# Nanobody mutations at the surface of a YCII-related protein

The starting nanobody sat against its target, a YCII-related domain-containing protein from the Terrabacteria group, mainly through its CDR1 and CDR3 loops. All structures and binding outcomes here were predicted by computer, and none was measured.

Target: MQFDRFTITLLVLRPDAPELDEAAADALQDAHMAHLADLHEAGHLLAAGPLLGDPDRRFRGLSILNVDPERARALKEDDPAVRAGLYTIEAYPWIVPGGAMAFSPARFPRSMADARSVSSTDGREE

Starting design: QVQLQESGGGLVQAGGSLRLSCAASGRTFDILQMGWFRQAPGKEREFVAAVVWSDGSSYNADSVKGRFTISRDNAKNTVSLQMNSLKPEDTAVYYCAAERFYFGAGKPYQYWGQGTQVTVSS

In silico complex, binder last:
Amino acid sequence: MQFDRFTITLLVLRPDAPELDEAAADALQDAHMAHLADLHEAGHLLAAGPLLGDPDRRFRGLSILNVDPERARALKEDDPAVRAGLYTIEAYPWIVPGGAMAFSPARFPRSMADARSVSSTDGREE
Amino acid sequence: QVQLQESGGGLVQAGGSLRLSCAASGRTFDILQMGWFRQAPGKEREFVAAVVWSDGSSYNADSVKGRFTISRDNAKNTVSLQMNSLKPEDTAVYYCAAERFYFGAGKPYQYWGQGTQVTVSS
């Protein structure tokens, strides 16, 4: 039986995460998105997004990478949001039956402004 | 900044229904999810329900599951809480809250309304 192997990373909100004003939070969010886009362009990051459903909102984001957990942790340590003290990283191996997962090659947005532009390409822009 | 304004609270008899509404204004394009919390006198604020802004999926606290339904109207930037089969234990100030996309600085749910009172008489 053949398996494909990935790494799941979680960004976990630190209890001592700093309070940021709105402009600083916006800038950090854009820097975080650019970091994810860099990892995707480098071929390491396959998927990423916010994780929802936990009432205390401790688990903030989930990423799927094609490198082992130790390397995935090292790459995520450079995330501006992690370096700013917002998050810690958990990393776990994730295995699936061979060929069960396919990931879109579409580029990742590099900022919230970029994300709004990418979303609007599903149809005619107004 | 996102500004939230609740409406629809009031006095209702046990077994009755109310519909709360929350209008969001300001920087609403970044909203990831919106929710309702409540706080009874002398108690801690507790989660009631939340709806994901992009697809409308929702999550309810166990204490209100089957009785309360949260929904959103993206065109009007509103979220609603339909409350059925109300019990005296549901008496509380109900707060609308919003959480921004990828925003994690400090605590979740960065924006809060001023609250609307719901009183359920027996």

Residues are numbered sequentially along each chain, without an antibody numbering scheme, and belong to the nanobody unless assigned to the target. Arg27 and Arg100 formed salt bridges with an acidic target helix, Glu99 with target Arg57 and Arg60, and Asp30 with target Arg116. Leu32, Val52 and Phe101 covered a hydrophobic patch around target Pro50 and Leu52. Each trial was compared with its parent, the best design up to that point.

## 1. Valine in place of Gly106

Gly106, in CDR3, only grazed target Leu13 and Leu86. With valine there, computed binding went down and the parent was kept. Val106 gained a backbone hydrogen bond to target Arg60, but Arg27, Tyr102 and Tyr109 each lost a contact. The branched side chain may have disturbed a loop shape that glycine allowed.

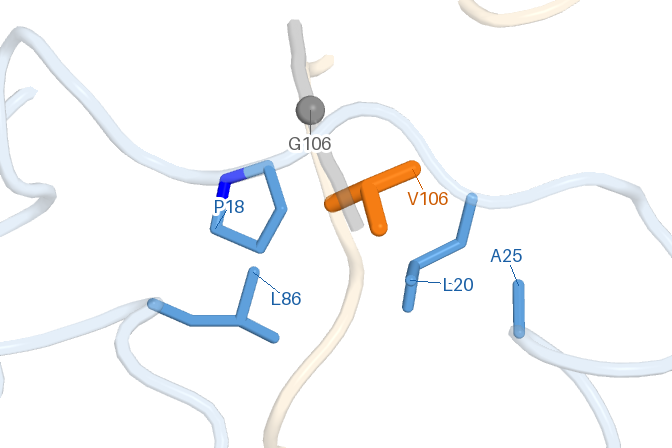
Valine (new, orange) in place of Gly106 (old, gray, overlaid on the new pose), with target Pro18, Leu20, Ala25 and Leu86 in blue. Dashes in these pictures mark polar contacts in a single prediction; some don't hold up in repeat predictions, and the text doesn't count them.

## 2. Arginine in place of Gly104

This CDR3 glycine lay lightly against target Arg60, Leu86 and Tyr87. The variant ranked lower and was dropped. Arginine made only the same faint contacts, and Tyr109 came away from target Arg57. A long side chain that found no new partner probably just burdened the loop.

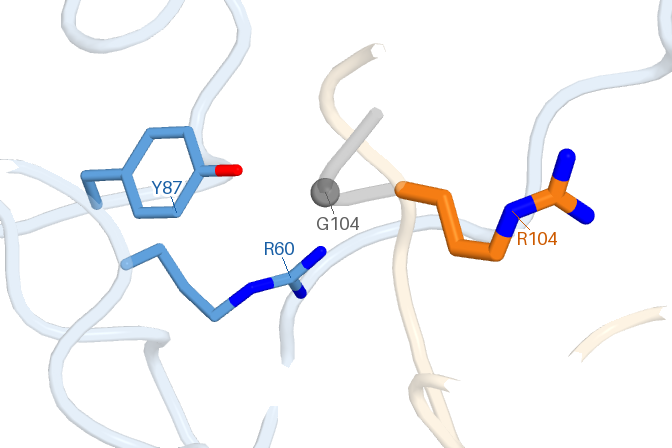
Arginine in place of Gly104, with target Arg60 and Tyr87.

## 3. Glutamate in place of Pro108

Pro108, in CDR3, rested against target Leu13 and Arg57. Computed binding fell sharply, leaving no reliable pose, so the parent stood. Although target arginines were nearby, a negative charge apparently could not replace proline's nonpolar ring and backbone rigidity.

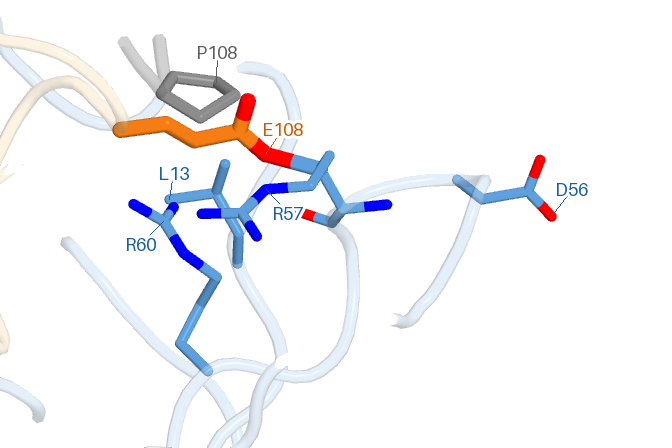
Glutamate in place of Pro108, with target Leu13, Asp56, Arg57 and Arg60.

## 4. Aspartate in place of Tyr102, isoleucine in place of Phe103

Both CDR3 residues met target Gln29, Tyr102 through packing and Phe103 through a backbone hydrogen bond. The pair ranked higher and became the parent.

Ile103 kept that bond, added another to target Tyr87, and nestled among target Leu11, Gln29, His32 and Tyr87. Asp102 touched target Ala25 but lay near the like charge of target Asp26. Elsewhere, Phe37 and Pro108 reached target Pro55. A better fit of the compact isoleucine is a plausible explanation, though neither mutation was tested alone.

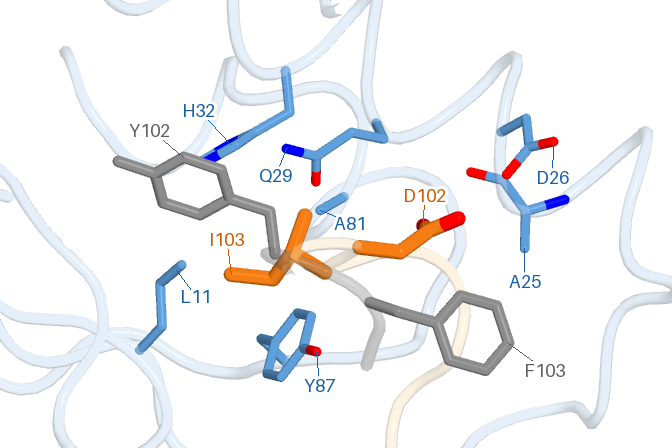
Isoleucine in place of Phe103 and aspartate in place of Tyr102, with target residues including Leu11, Asp26, Gln29, His32 and Tyr87.

## 5. Leucine in place of Ile31, histidine in place of Tyr109

Ile31, in CDR1, had no consistent partner, while Tyr109, in CDR3, now leaned on target Pro55. Computed binding went down steeply, and both mutations were discarded. Leu31 also found no partner, and His109 merely brushed target Arg57. Leu32 lost target Pro50, Ile103 lost target Leu11, and Gly106 lost a backbone bond to target Arg60, suggesting a general loosening.

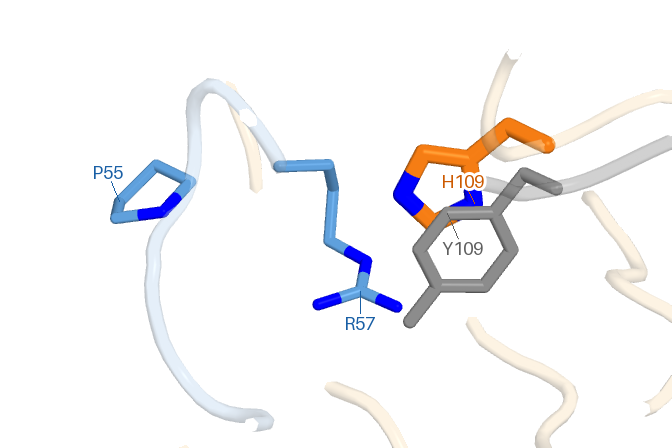
Histidine in place of Tyr109, with target Pro55 and Arg57.

## 6. Tyrosines in place of Val52, Arg100 and Lys107

Val52, in CDR2, contacted target Leu52. In CDR3, Arg100 paired with target Glu22 and Asp26, and Lys107 skimmed target Leu13 and Arg60. The triple mutant ranked far lower, could not be placed with confidence, and was rejected. Lost salt bridges or crowding by three rings could each have contributed.

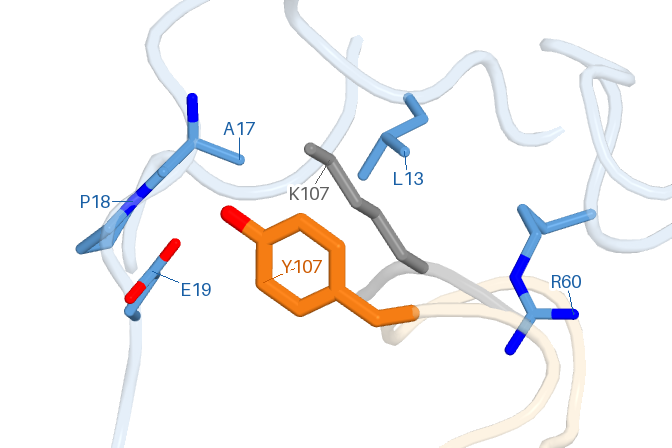
Tyrosine in place of Lys107, overlaid on the parent's pose, with target Leu13, Ala17, Pro18, Glu19 and Arg60.

## 7. Histidine in place of Tyr109

Tyr109, still against target Pro55, was now mutated alone. A large drop in computed binding followed, with no dependable pose, and the parent was retained. This mutation could therefore have sufficed for the loss in trial 5. In this parent, the larger ring's contact with the proline may have helped seat CDR3.

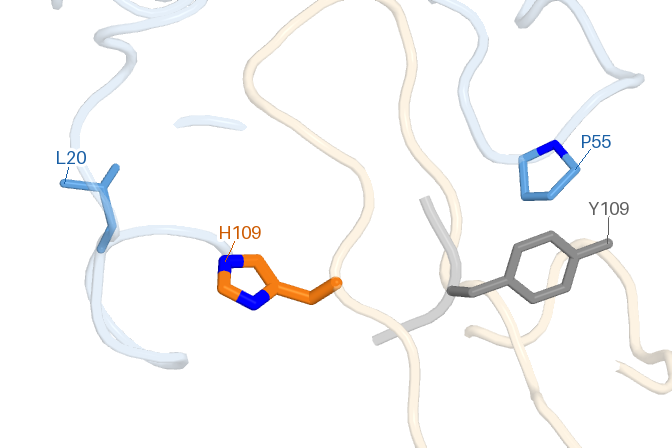
Histidine in place of Tyr109, overlaid on the parent's pose, with target Leu20 and Pro55.

## 8. Leucines in place of Phe29 and Ile31, phenylalanine in place of Leu32

Within CDR1, Phe29 lay on target Arg116, Ile31 had no regular contact, and Leu32 covered target Pro50 and Leu52. Computed binding went up, and all three mutations were carried forward.

Leu31 took up target Met112 as Phe101 left it, while Leu29 and Phe32 had no lasting partners. In CDR3, Phe101 gained target Leu52, Gly104 formed a backbone bond to target Gln29, and Lys107 reached target Ala17, although Arg100 lost target Glu22. The reshaped CDR1 may have let CDR3 settle better, but no single mutation could be credited.

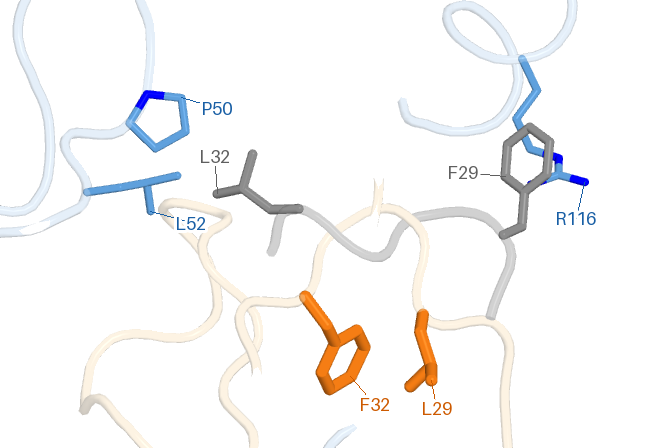
Phenylalanine in place of Leu32 and leucine in place of Phe29, with target Pro50, Leu52 and Arg116.

## 9. Phenylalanine in place of Arg27, valine in place of Ile103, alanine in place of Gly106

Arg27 held a salt bridge to target Glu22. Ile103 sat among target Leu11, His32, Pro50, Arg60 and Tyr87, and the Gly106 backbone bonded to target Arg60 and Tyr87. The variant ranked much lower and was set aside.

Phe27 found no stable contact, Val103 no longer reached target Leu11, and Ala106 touched target Glu19 instead. Positions 103 and 106 both lost their backbone bonds to target Tyr87, and Gly104 its bond to target Gln29. These losses probably acted together.

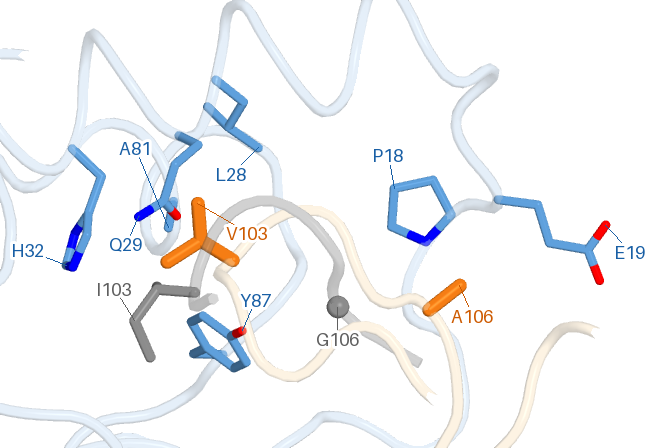
Valine in place of Ile103 and alanine in place of Gly106, with target residues including Glu19, Gln29, His32 and Tyr87.

## 10. Tyrosine in place of Glu99, isoleucine in place of Gly104

Glu99, in CDR3, paired with target Arg57, and the Gly104 backbone bonded to target Gln29. Computed binding dropped heavily, no credible pose emerged, and the parent remained. The mutations removed a charge pair and put a branched side chain where the backbone approached the target, either of which could have been costly.

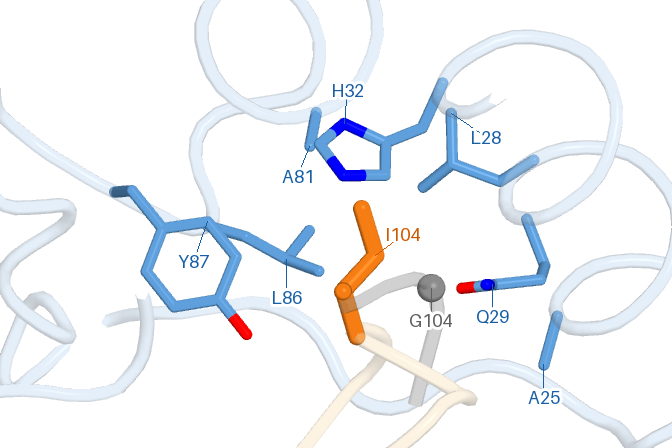
Isoleucine in place of Gly104, with target residues including Ala25, Leu28, Gln29 and Tyr87.

## 11. Aspartate in place of Glu99, proline in place of Arg100, isoleucine in place of Gly106

Glu99 and Arg100 bridged to target Arg57 and Asp26, respectively, and Gly106 bonded to target Arg60 and Tyr87. This combination ranked far below the parent, had no well-defined pose, and was not kept. A shorter acid, a lost positive charge and a stiffer backbone were all possible causes.

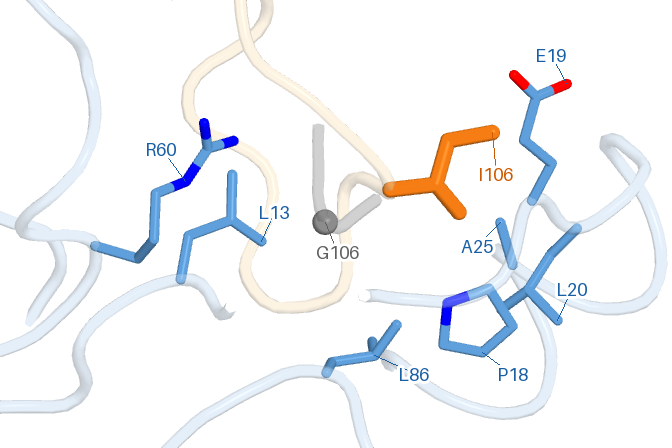
Isoleucine in place of Gly106, with target residues including Leu13, Glu19, Arg60 and Leu86.

## 12. Valine in place of Phe101

Phe101, in CDR3, spanned target Pro50 and Leu52. Computed binding was essentially unchanged, so the phenylalanine stayed. Valine retained only target Leu52, suggesting that a smaller hydrophobic side chain was adequate here.

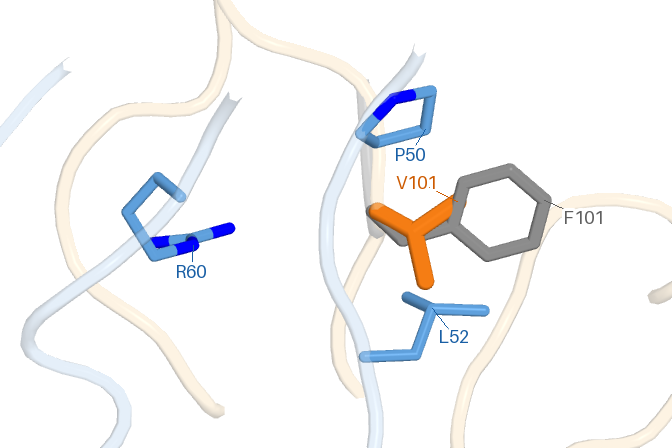
Valine in place of Phe101, with target Pro50, Leu52 and Arg60.

## 13. Histidine in place of Tyr109

In the current parent, Tyr109 had left target Pro55 and only grazed target Arg57. This time histidine ranked higher and was adopted.

His109 made no persistent contact. Thr28 gained a hydrogen bond to target Arg116 and Lys107 one to the backbone of target Ala17, while Tyr59 lost target Gly53. After the CDR1 mutations, the tyrosine apparently had little to lose, unlike in trials 5 and 7. Its own contacts do not explain why histidine did better.

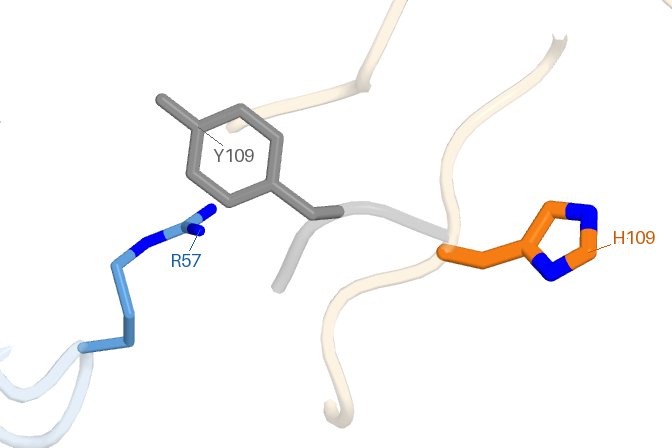
Histidine in place of Tyr109, with target Arg57.

## 14. Methionine in place of Gly104, aspartate in place of Gly106

The Gly104 backbone bonded to target Gln29, and that of Gly106 to target Arg60 and Tyr87. Replacing both sent computed binding far down, and the glycines were kept.

The pose shifted. Met104 packed extensively, against target Leu28, His32 and Tyr87 among others, and bonded to that tyrosine. Asp106 lay against target Glu19. However, the glycines' original bonds disappeared, as did hydrogen bonds from Thr28, Ile103 and Lys107. The added packing seemingly could not repay the disrupted network.

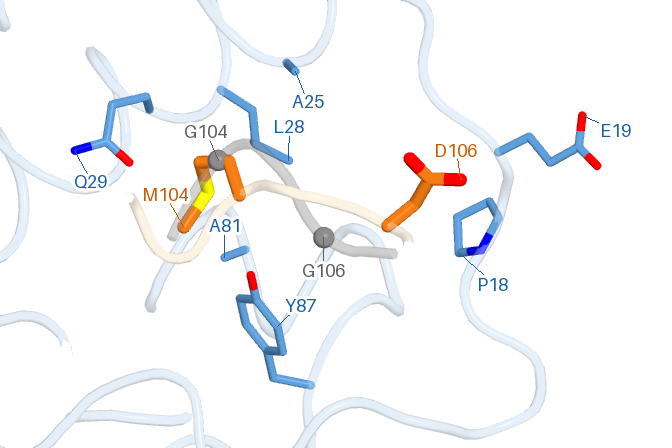
Methionine in place of Gly104 and aspartate in place of Gly106, with target residues including Glu19, Leu28, Gln29 and Tyr87.

## 15. Serine in place of Arg100

Arg100 bridged to both target Glu22 and Asp26 in this parent. The serine variant ranked lower and was not adopted. Ser100 scarcely reached target Arg60, Lys107 lost target Ala17, and Asp102 sat close to target Asp26. Arginine probably both gripped the acidic helix and offset that repulsion.

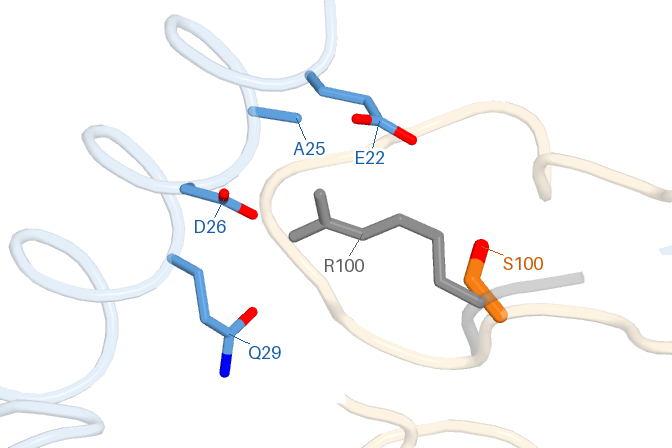
Serine in place of Arg100, with target Glu22, Ala25, Asp26 and Gln29.

## 16. Leucine in place of Arg27, phenylalanine in place of Leu31, tyrosine in place of Asp102

Arg27 paired with target Glu22 and Asp26, Leu31 touched target Met112, and Asp102 lay against target Gln29. Computed binding declined severely, without a trustworthy pose, and the parent was retained. The missing salt bridges and the two bulkier side chains could not be separated as causes.

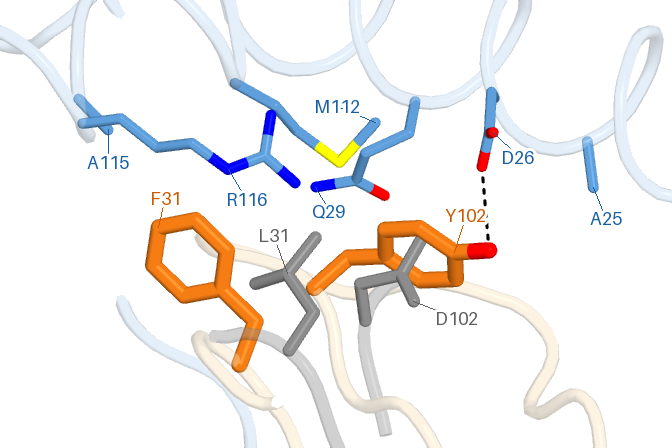
Tyrosine in place of Asp102 and phenylalanine in place of Leu31, with target residues including Asp26, Gln29, Met112 and Arg116.

## The best design and what the target favors

The design from trial 13 ranked highest, far above the start, with a confidently predicted interface. It carried Leu29, Leu31, Phe32, Asp102, Ile103 and His109.

Final design: QVQLQESGGGLVQAGGSLRLSCAASGRTLDLFQMGWFRQAPGKEREFVAAVVWSDGSSYNADSVKGRFTISRDNAKNTVSLQMNSLKPEDTAVYYCAAERFDIGAGKPHQYWGQGTQVTVSS

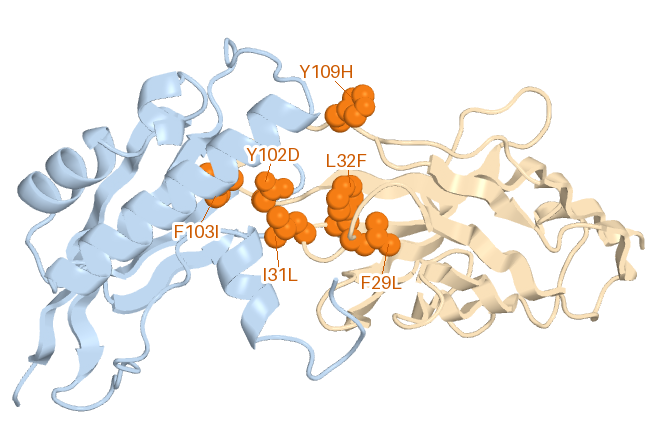
The final complex, with the target pale blue, the nanobody pale orange, and side chains differing from the start as orange spheres.

The predictions favor a compact, branched hydrophobic residue at 103, set among target Leu11, His32 and Tyr87, together with glycines at 104 and 106. The backbones of these three residues bonded to target Gln29, Arg60 and Tyr87. Around them, the predictions favor arginines at 27 and 100 facing target Glu22 and Asp26, and acids at 99 and 30 facing target Arg57 and Arg116. Only for Arg100 was that preference tested alone.

Nonpolar contacts completed the modelled interface: Pro108 on target Arg57, Leu31 on target Met112, and Val52 and position 101, where phenylalanine or valine served, on target Leu52. The preference at 109 depended on the CDR1 sequence. The changes to avoid are side chains at either glycine, glutamate at 108 and removal of the charge pairs, since every variant carrying one of these had lower computed binding.